Designing a minibinder against an IS200-like transposase domain

A phenylalanine on one of the target's strands offers a broad aromatic face to an approaching binder. The site around it includes valines, histidines, charged side chains and a helix bearing isoleucines and a tyrosine. The target is a transposase IS200-like domain-containing protein from Bacillota, and the binder is a helical miniprotein of 72 residues.

Target sequence: MDNSYHRHNRRKYSLKVHIVLVTKYRKQLLKGSIADDVKQKIFDIANTRGYEIITMETDHMHFLISYDTTDRVCDIVKIVKQETTYYLWQKYGSFLSKQYWKKRIFWSDEYFACSIGEVSSATIQKYIESQG

Starting binder: GFTKEQILRALRNTYKKFKRDVKGMNKAEKKAAAGYMYVIASRFKSEYGKEFPEVAEQANEYKDTAIDIFTQ

In silico complex, binder last:
């Protein structure tokens, strides 16, 4: 890799957003191989689309992603939901049909997106230090 | 480093502020505040939860509450 984003694009802005996705009806499905596959699929989507995954946690699906100013958060969420749902139904359709009867769904319609930056170790330390 | 008690106090005080603040909020504002509470609690868990299981437990409780709010 001979190209450095930071060296060549000083005026380009990388935006960061926390996204929290929740399974439809809050079913405890993000376990075992499904959790691993969702995580890997989100990384694959990010690589294809040029997003950078900064952090990811699977107890609920929470990830911090860096994206370009030409992208919209709503489109990123739509892409992630659609592609992970399609992928999971292809691989786990028999299991998922027992979980969701009427449609090939996986995620809740509601999600959270917040454009705060990374909540750093220093930020948490400041919260702790400010308690007196 | 910080004691378990210092960490729990900070986490609990953050939650108490969240609970106070949401009383005056509309639905969209409550969702945003709940999402932020989720992110903060998640960071407390990732930072201190292995060393202090009680912090992980408290953070998980607050994350579940936040999800209840932003998925309404």

Every structure here, and every gain, loss or tie in binding, is computed rather than measured. Each design edits the template, meaning the best binder so far, and its edits carry forward only if it improves on that template.

The binder's Tyr38, on helix 2, rests against the target's Val20, His60 and His62. Does the Tyr38Met design retain less affinity than the template? No, it is predicted to retain about the same. Methionine keeps Val20 but loses the histidines, while the binder's Tyr36 shifts toward the target's Phe112, Cys114 and Glu118. That shift may offset the loss.

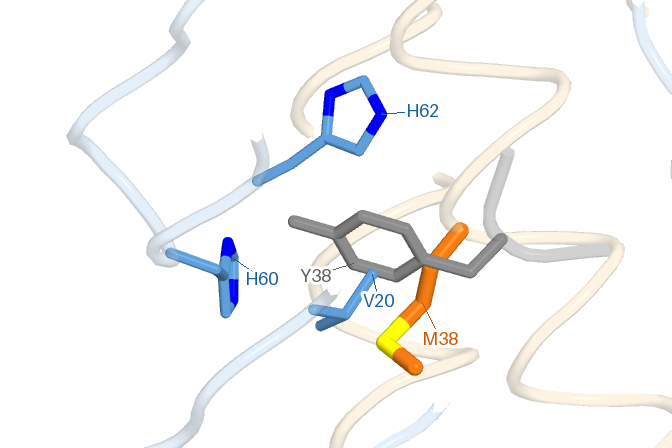
Tyr38Met, with the old side chain in gray, the new one in orange and the target's Val20, His60 and His62 in blue. These views use one predicted model apiece and draw its polar contacts as dashes; the description keeps to bonds found in a majority of the models.

Thr71, on binder helix 3, only grazes the target's Val22 and Glu110. How does Thr71Val stack up against the template on binding? Roughly level, by prediction. Valine stays just as peripheral, which is probably why trading a hydroxyl for a methyl matters little.

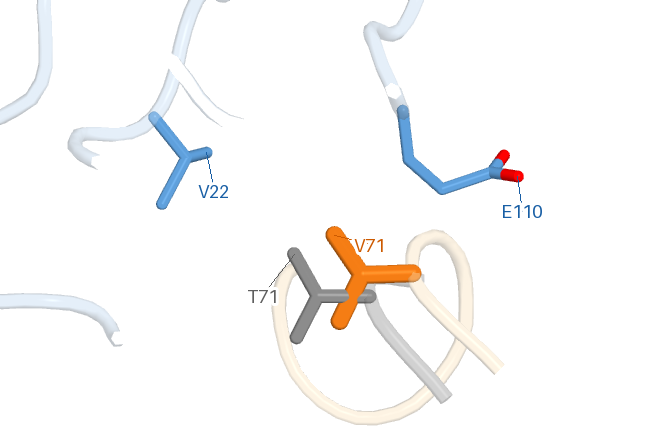
Thr71Val beside the target's Val22 and Glu110.

On the same helix, Ile67 sits against the target's Val22, Arg26 and His60. Is the binder weaker or stronger with Ile67Met? Stronger in the prediction, so this becomes the template. Methionine has the same partners, so their identity does not explain the gain. Its longer, unbranched chain may simply settle among them more comfortably.

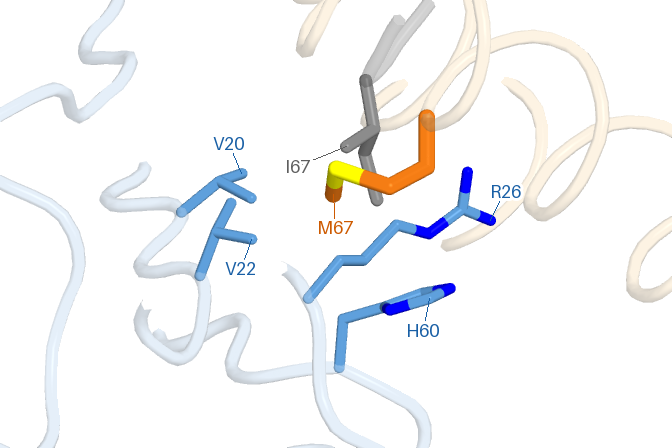
Ile67Met with the target's Val20, Val22, Arg26 and His60.

The binder's Phe2, in a loop, lies on the target's Gln125, Ile128 and Glu129, and its Lys45, on helix 2, forms a salt bridge with the target's Asp59. Does Phe2Tyr/Lys45Arg retain less affinity than the template? No, computed affinity is about the same. Tyrosine adds a hydrogen bond to Glu129, and arginine pairs with the target's Glu57 instead of Asp59, plausibly an even trade.

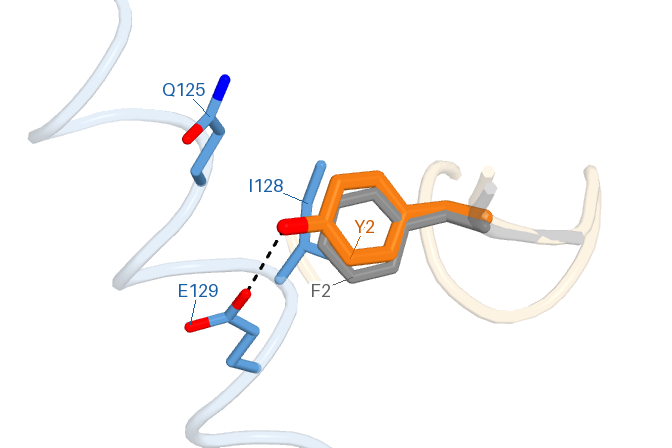
Phe2Tyr against the target's Gln125, Ile128 and Glu129.

Tyr36, on binder helix 2, now touches the target's Phe112 and Cys114 and hydrogen-bonds to its Glu118. How does Tyr36Leu compare with the template? Predicted binding is roughly level. Leucine hardly reaches those residues, but the binder's Arg43 gains hydrogen bonds to the target's Ser121 and Val119 backbone, which may compensate.

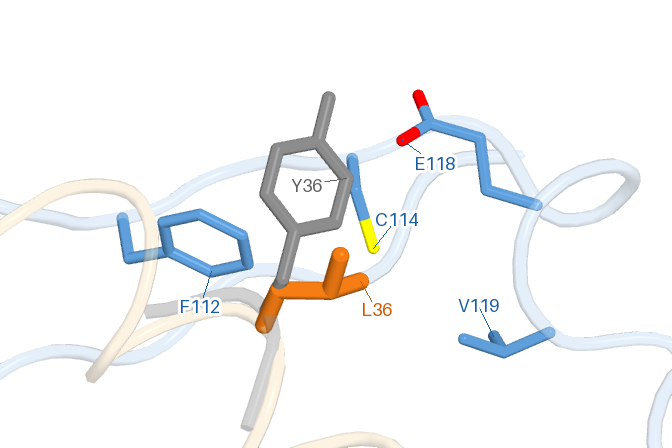
Tyr36Leu near the target's Phe112, Cys114, Glu118 and Val119.

Ile40, on binder helix 2, meets the target's Val119 and Tyr127, while Phe70, on binder helix 3, lies against the target's Tyr111 and Phe112. Weaker or stronger with Ile40Met/Phe70Lys? Neither, as modelled. Methionine adds contact with the target's Ile124. Lysine still touches Phe112, hydrogen-bonds to the Tyr111 backbone and forms a salt bridge with the target's Glu110. These polar links may stand in for the ring, though one edit could be masking the other.

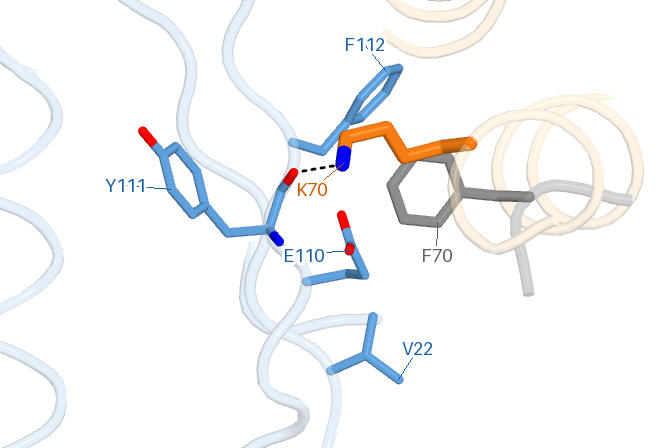
Phe70Lys with the target's Val22, Glu110, Tyr111 and Phe112.

The binder's Phe2 spans the target's Gln125, Ile128 and Glu129, whereas its Gln6, on helix 1, just brushes Ile128. Does Phe2Arg/Gln6Met hold less affinity than the template? No, it is expected to hold about as much. Arginine keeps only Ile128, and methionine remains at the margin. The binder's Arg43 again bonds to the target's Val119 and Ser121, perhaps making up the difference.

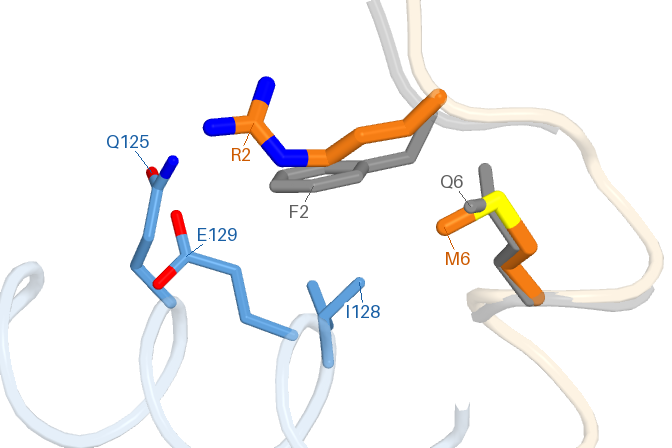
Phe2Arg/Gln6Met with the target's Gln125, Ile128 and Glu129.

Glu47, on binder helix 2, hydrogen-bonds to the target's Ser121. How does Glu47Asn stack up against the template? About even in predicted binding. The shorter asparagine loses the bond, but the binder's Arg43 picks up Ser121, so the serine seems just to change partners.

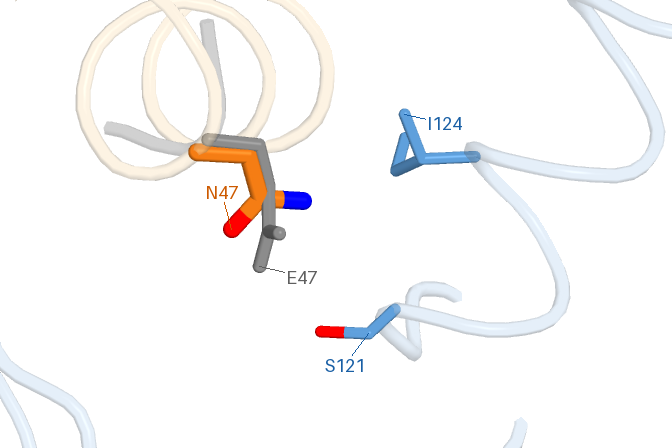
Glu47Asn near the target's Ser121 and Ile124.

Now take Phe2Tyr alone, where the binder's ring covers the target's Gln125, Ile128 and Glu129. Weaker or stronger? Neither, by computation. Tyrosine preserves the packing and hydrogen-bonds to Glu129, but such a bond may be worth little more than the bonds to water it replaces. The earlier tie for Phe2Tyr/Lys45Arg therefore suggests that Lys45Arg also adds little to this template.

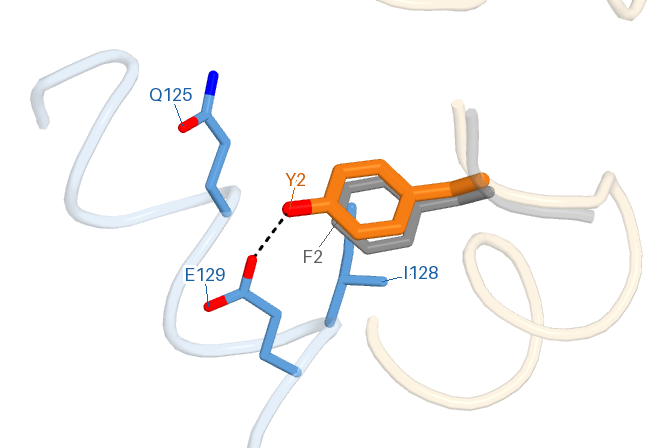
Phe2Tyr beside the target's Gln125, Ile128 and Glu129.

The binder's Tyr36 contacts the target's Phe112, Cys114 and Glu118, and its Asp64, on helix 3, makes a backbone hydrogen bond with the target's Arg26. Does Tyr36Leu/Asp64Glu retain less affinity than the template? No, it is predicted to hold more, and both edits carry forward. Leucine again makes only glancing contact, while glutamate forms a salt bridge with Arg26 and a hydrogen bond to the target's His60. Since Tyr36Leu alone ties with the same template, glutamate's extra reach probably supplies the gain, by itself or together with the leucine.

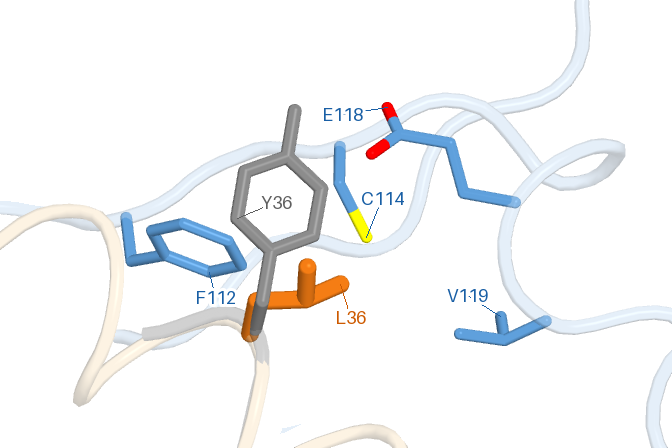
Tyr36Leu with the target's Phe112, Cys114, Glu118 and Val119.

Arg43, on binder helix 2, lies against the target's Val119 and Ile124 and hydrogen-bonds to its Ser121 and Val119 backbone. How does Arg43Gln stack up against the template? Ahead in predicted binding, so it becomes the new template. Glutamine gives up those bonds and nestles against the target's Val119, Ser120 and Ile124. The binder's Ile40 regains Val119, and its Ser42 regains a hydrogen bond to the target's His62. A smaller side chain may let the whole helix seat better.

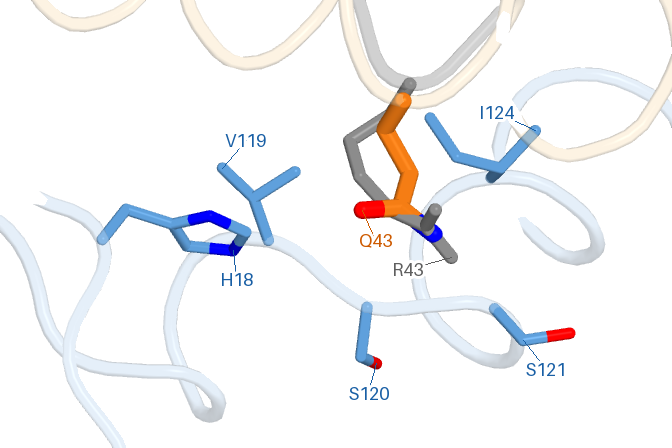
Arg43Gln among the target's His18, Val119, Ser120, Ser121 and Ile124.

The binder's Asn13, on helix 1, hydrogen-bonds to the target's Gln131, and its Phe70 now touches the target's Val22, Glu110, Tyr111 and Phe112. Weaker or stronger with Asn13Met/Phe70Leu? Weaker, as modelled. Methionine touches Gln131 without the hydrogen bond, and leucine keeps only Phe112. Either loss could be responsible.

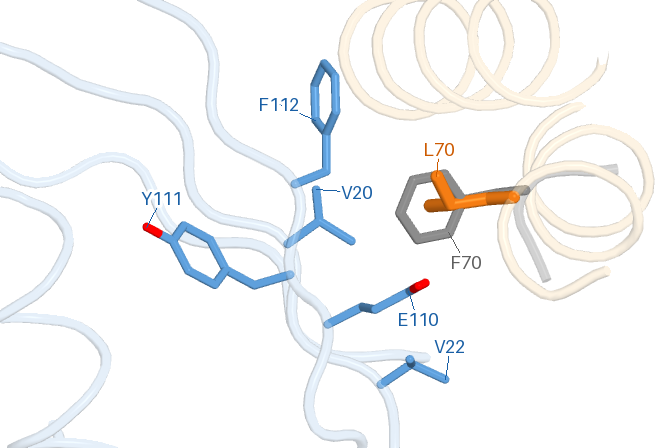
Phe70Leu with the target's Val20, Val22, Glu110, Tyr111 and Phe112.

The binder's Met67 lies among the target's Val22, Arg26 and His60. Does Met67His retain less affinity than the template? Yes, it is predicted to retain less. Histidine has the same neighbors, though the binder's Lys45 loses a salt bridge with the target's Glu57. A rigid polar ring, like branched isoleucine, may adapt to this spot less well than flexible methionine.

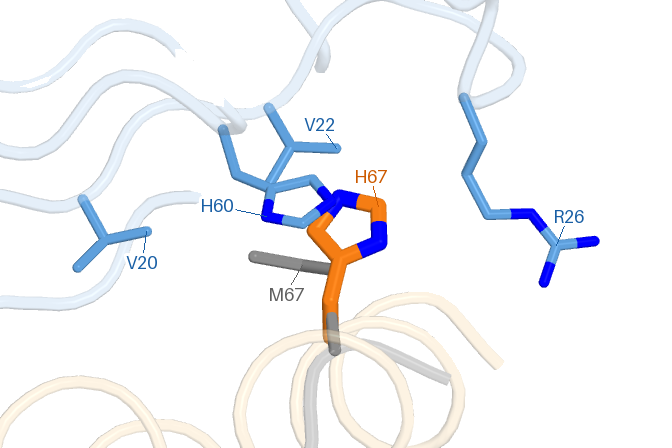
Met67His with the target's Val20, Val22, Arg26 and His60.

Return to the binder's Phe70, with its ring against the target's Val22, Glu110, Tyr111 and Phe112. Where does Phe70Ser stand against the template? Behind it in computed binding. Serine merely skims Glu110. As a lone edit, it suggests that this position needs enough reach to engage Tyr111 and Phe112, which phenylalanine and lysine both manage.

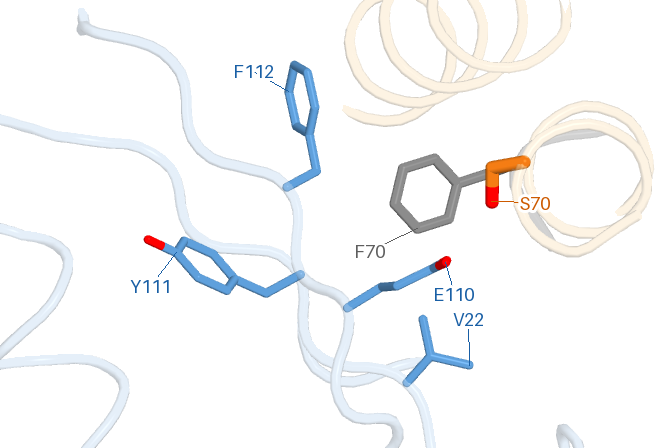
Phe70Ser near the target's Val22, Glu110, Tyr111 and Phe112.

On binder helix 2, Ala32 scarcely reaches the target's Phe112, and Lys45 pairs with the target's Glu57. Weaker or stronger with Ala32Lys/Lys45Ser? Neither, in the prediction. The new lysine finds no firm partner, and serine has no lasting contact with the target. The lost salt bridge may be dispensable, or a new hydrogen bond from the binder's Ser42 to Glu57 may cover for it.

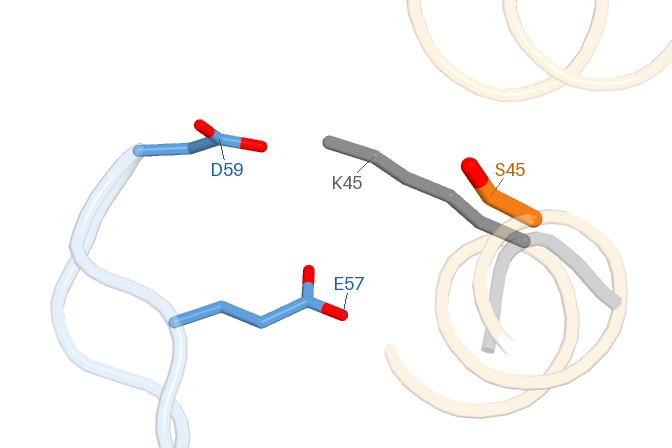
Lys45Ser with the target's Glu57 and Asp59.

The template thus still has Ala32 at the edge of the target's Phe112, and Lys45 on the target's Glu57. Does Ala32Arg/Lys45Arg retain less affinity? No, it is computed to hold more, and both edits join the template. Arg32 lies on Phe112, hydrogen-bonds to the target's Ala113 backbone and forms a salt bridge with its Glu118. Arg45 bridges the target's Glu57 and Asp59, and the binder's Leu36 settles onto the target's Phe112 and Cys114. Arginine's broad charged tip can serve several partners at once, which may explain the gain, but neither edit is tested alone.

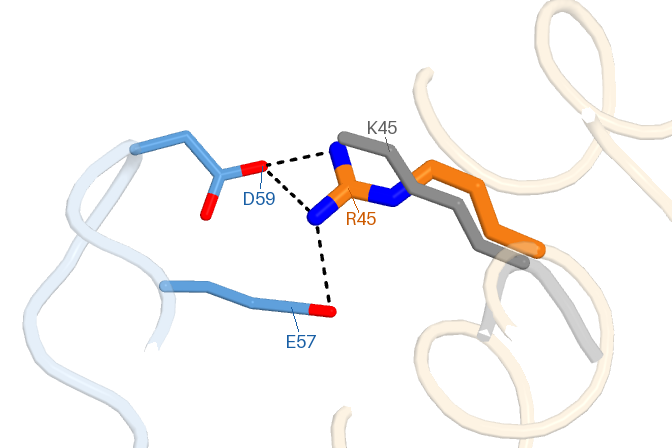
Lys45Arg with the target's Glu57 and Asp59.

The binder's Phe2 covers the target's Gln125, Ile128 and Glu129, while its Glu64 holds the target's Arg26 and His60. How does Phe2Leu/Glu64Asp stack up against the template? Behind it on predicted binding. Leucine keeps only Ile128, aspartate keeps only His60, and the binder's Arg45 lets go of the target's Asp59. Losing Arg26 fits the earlier hint that position 64 needs length, although the leucine may share the blame.

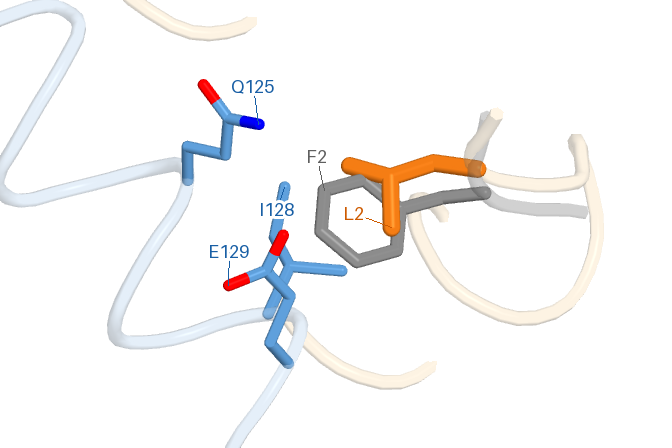
Phe2Leu beside the target's Gln125, Ile128 and Glu129.

On binder helix 2, Leu36 touches the target's Phe112 and Cys114, and Phe44 rests on the target's Ile124 and Ile128. Weaker or stronger with Leu36Phe/Phe44Met? Weaker, by prediction. Methionine keeps both isoleucines, and the new ring adds the target's Glu118 and Val119. However, the binder's Arg32 loses its bond to the target's Ala113, and the binder's Gln43 loses the target's Val119 and Ser120. The ring may crowd its neighbors, or methionine may cover the isoleucines less well.

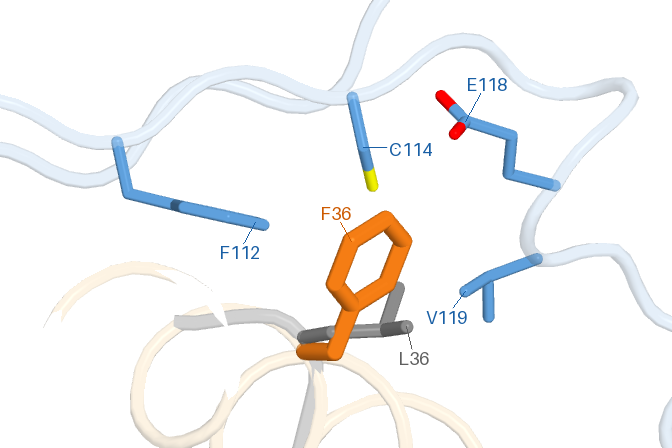
Leu36Phe with the target's Phe112, Cys114, Glu118 and Val119.

The best design overall carries Ala32Arg/Tyr36Leu/Arg43Gln/Lys45Arg/Asp64Glu/Ile67Met. It is predicted to bind far better than the starting binder, and its interface is modelled with confidence.

Final binder: GFTKEQILRALRNTYKKFKRDVKGMNKAEKKRAAGLMYVIASQFRSEYGKEFPEVAEQANEYKETAMDIFTQ

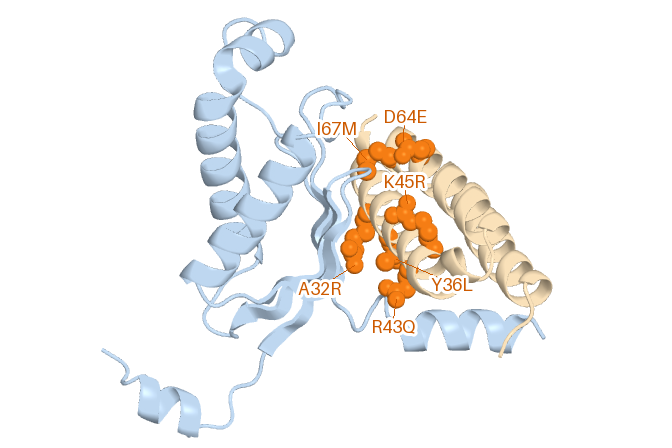
The whole final complex, with the target in pale blue, the binder in pale orange and the side chains that differ from the start as orange spheres.

What, then, does this target want? On binder helix 3, the predictions favor a flexible methionine at 67 and a glutamate at 64 long enough to engage the target's Arg26 and His60. They also favor keeping phenylalanine at 70 against the target's Tyr111 and Phe112, though lysine is tolerated alongside Ile40Met.

On helix 2, they favor arginines together at 32 and 45, facing the target's Phe112 and Glu118 at one end and its Glu57 and Asp59 at the other, with glutamine at 43 between them. The binder's Val39 and Ile40 supply nonpolar packing around the target's Val119, and its Phe2, Ala10, Phe44 and Tyr48 cover the target's helix around Ile128, although most of these go untested.

The predictions argue against serine at 70 and histidine at 67, and against the pairs Asn13Met/Phe70Leu, Phe2Leu/Glu64Asp and Leu36Phe/Phe44Met. Modest edits at 2, 38, 47 and 71 change little. Overall, they favor side chains that reach their partners without displacing their neighbors' contacts.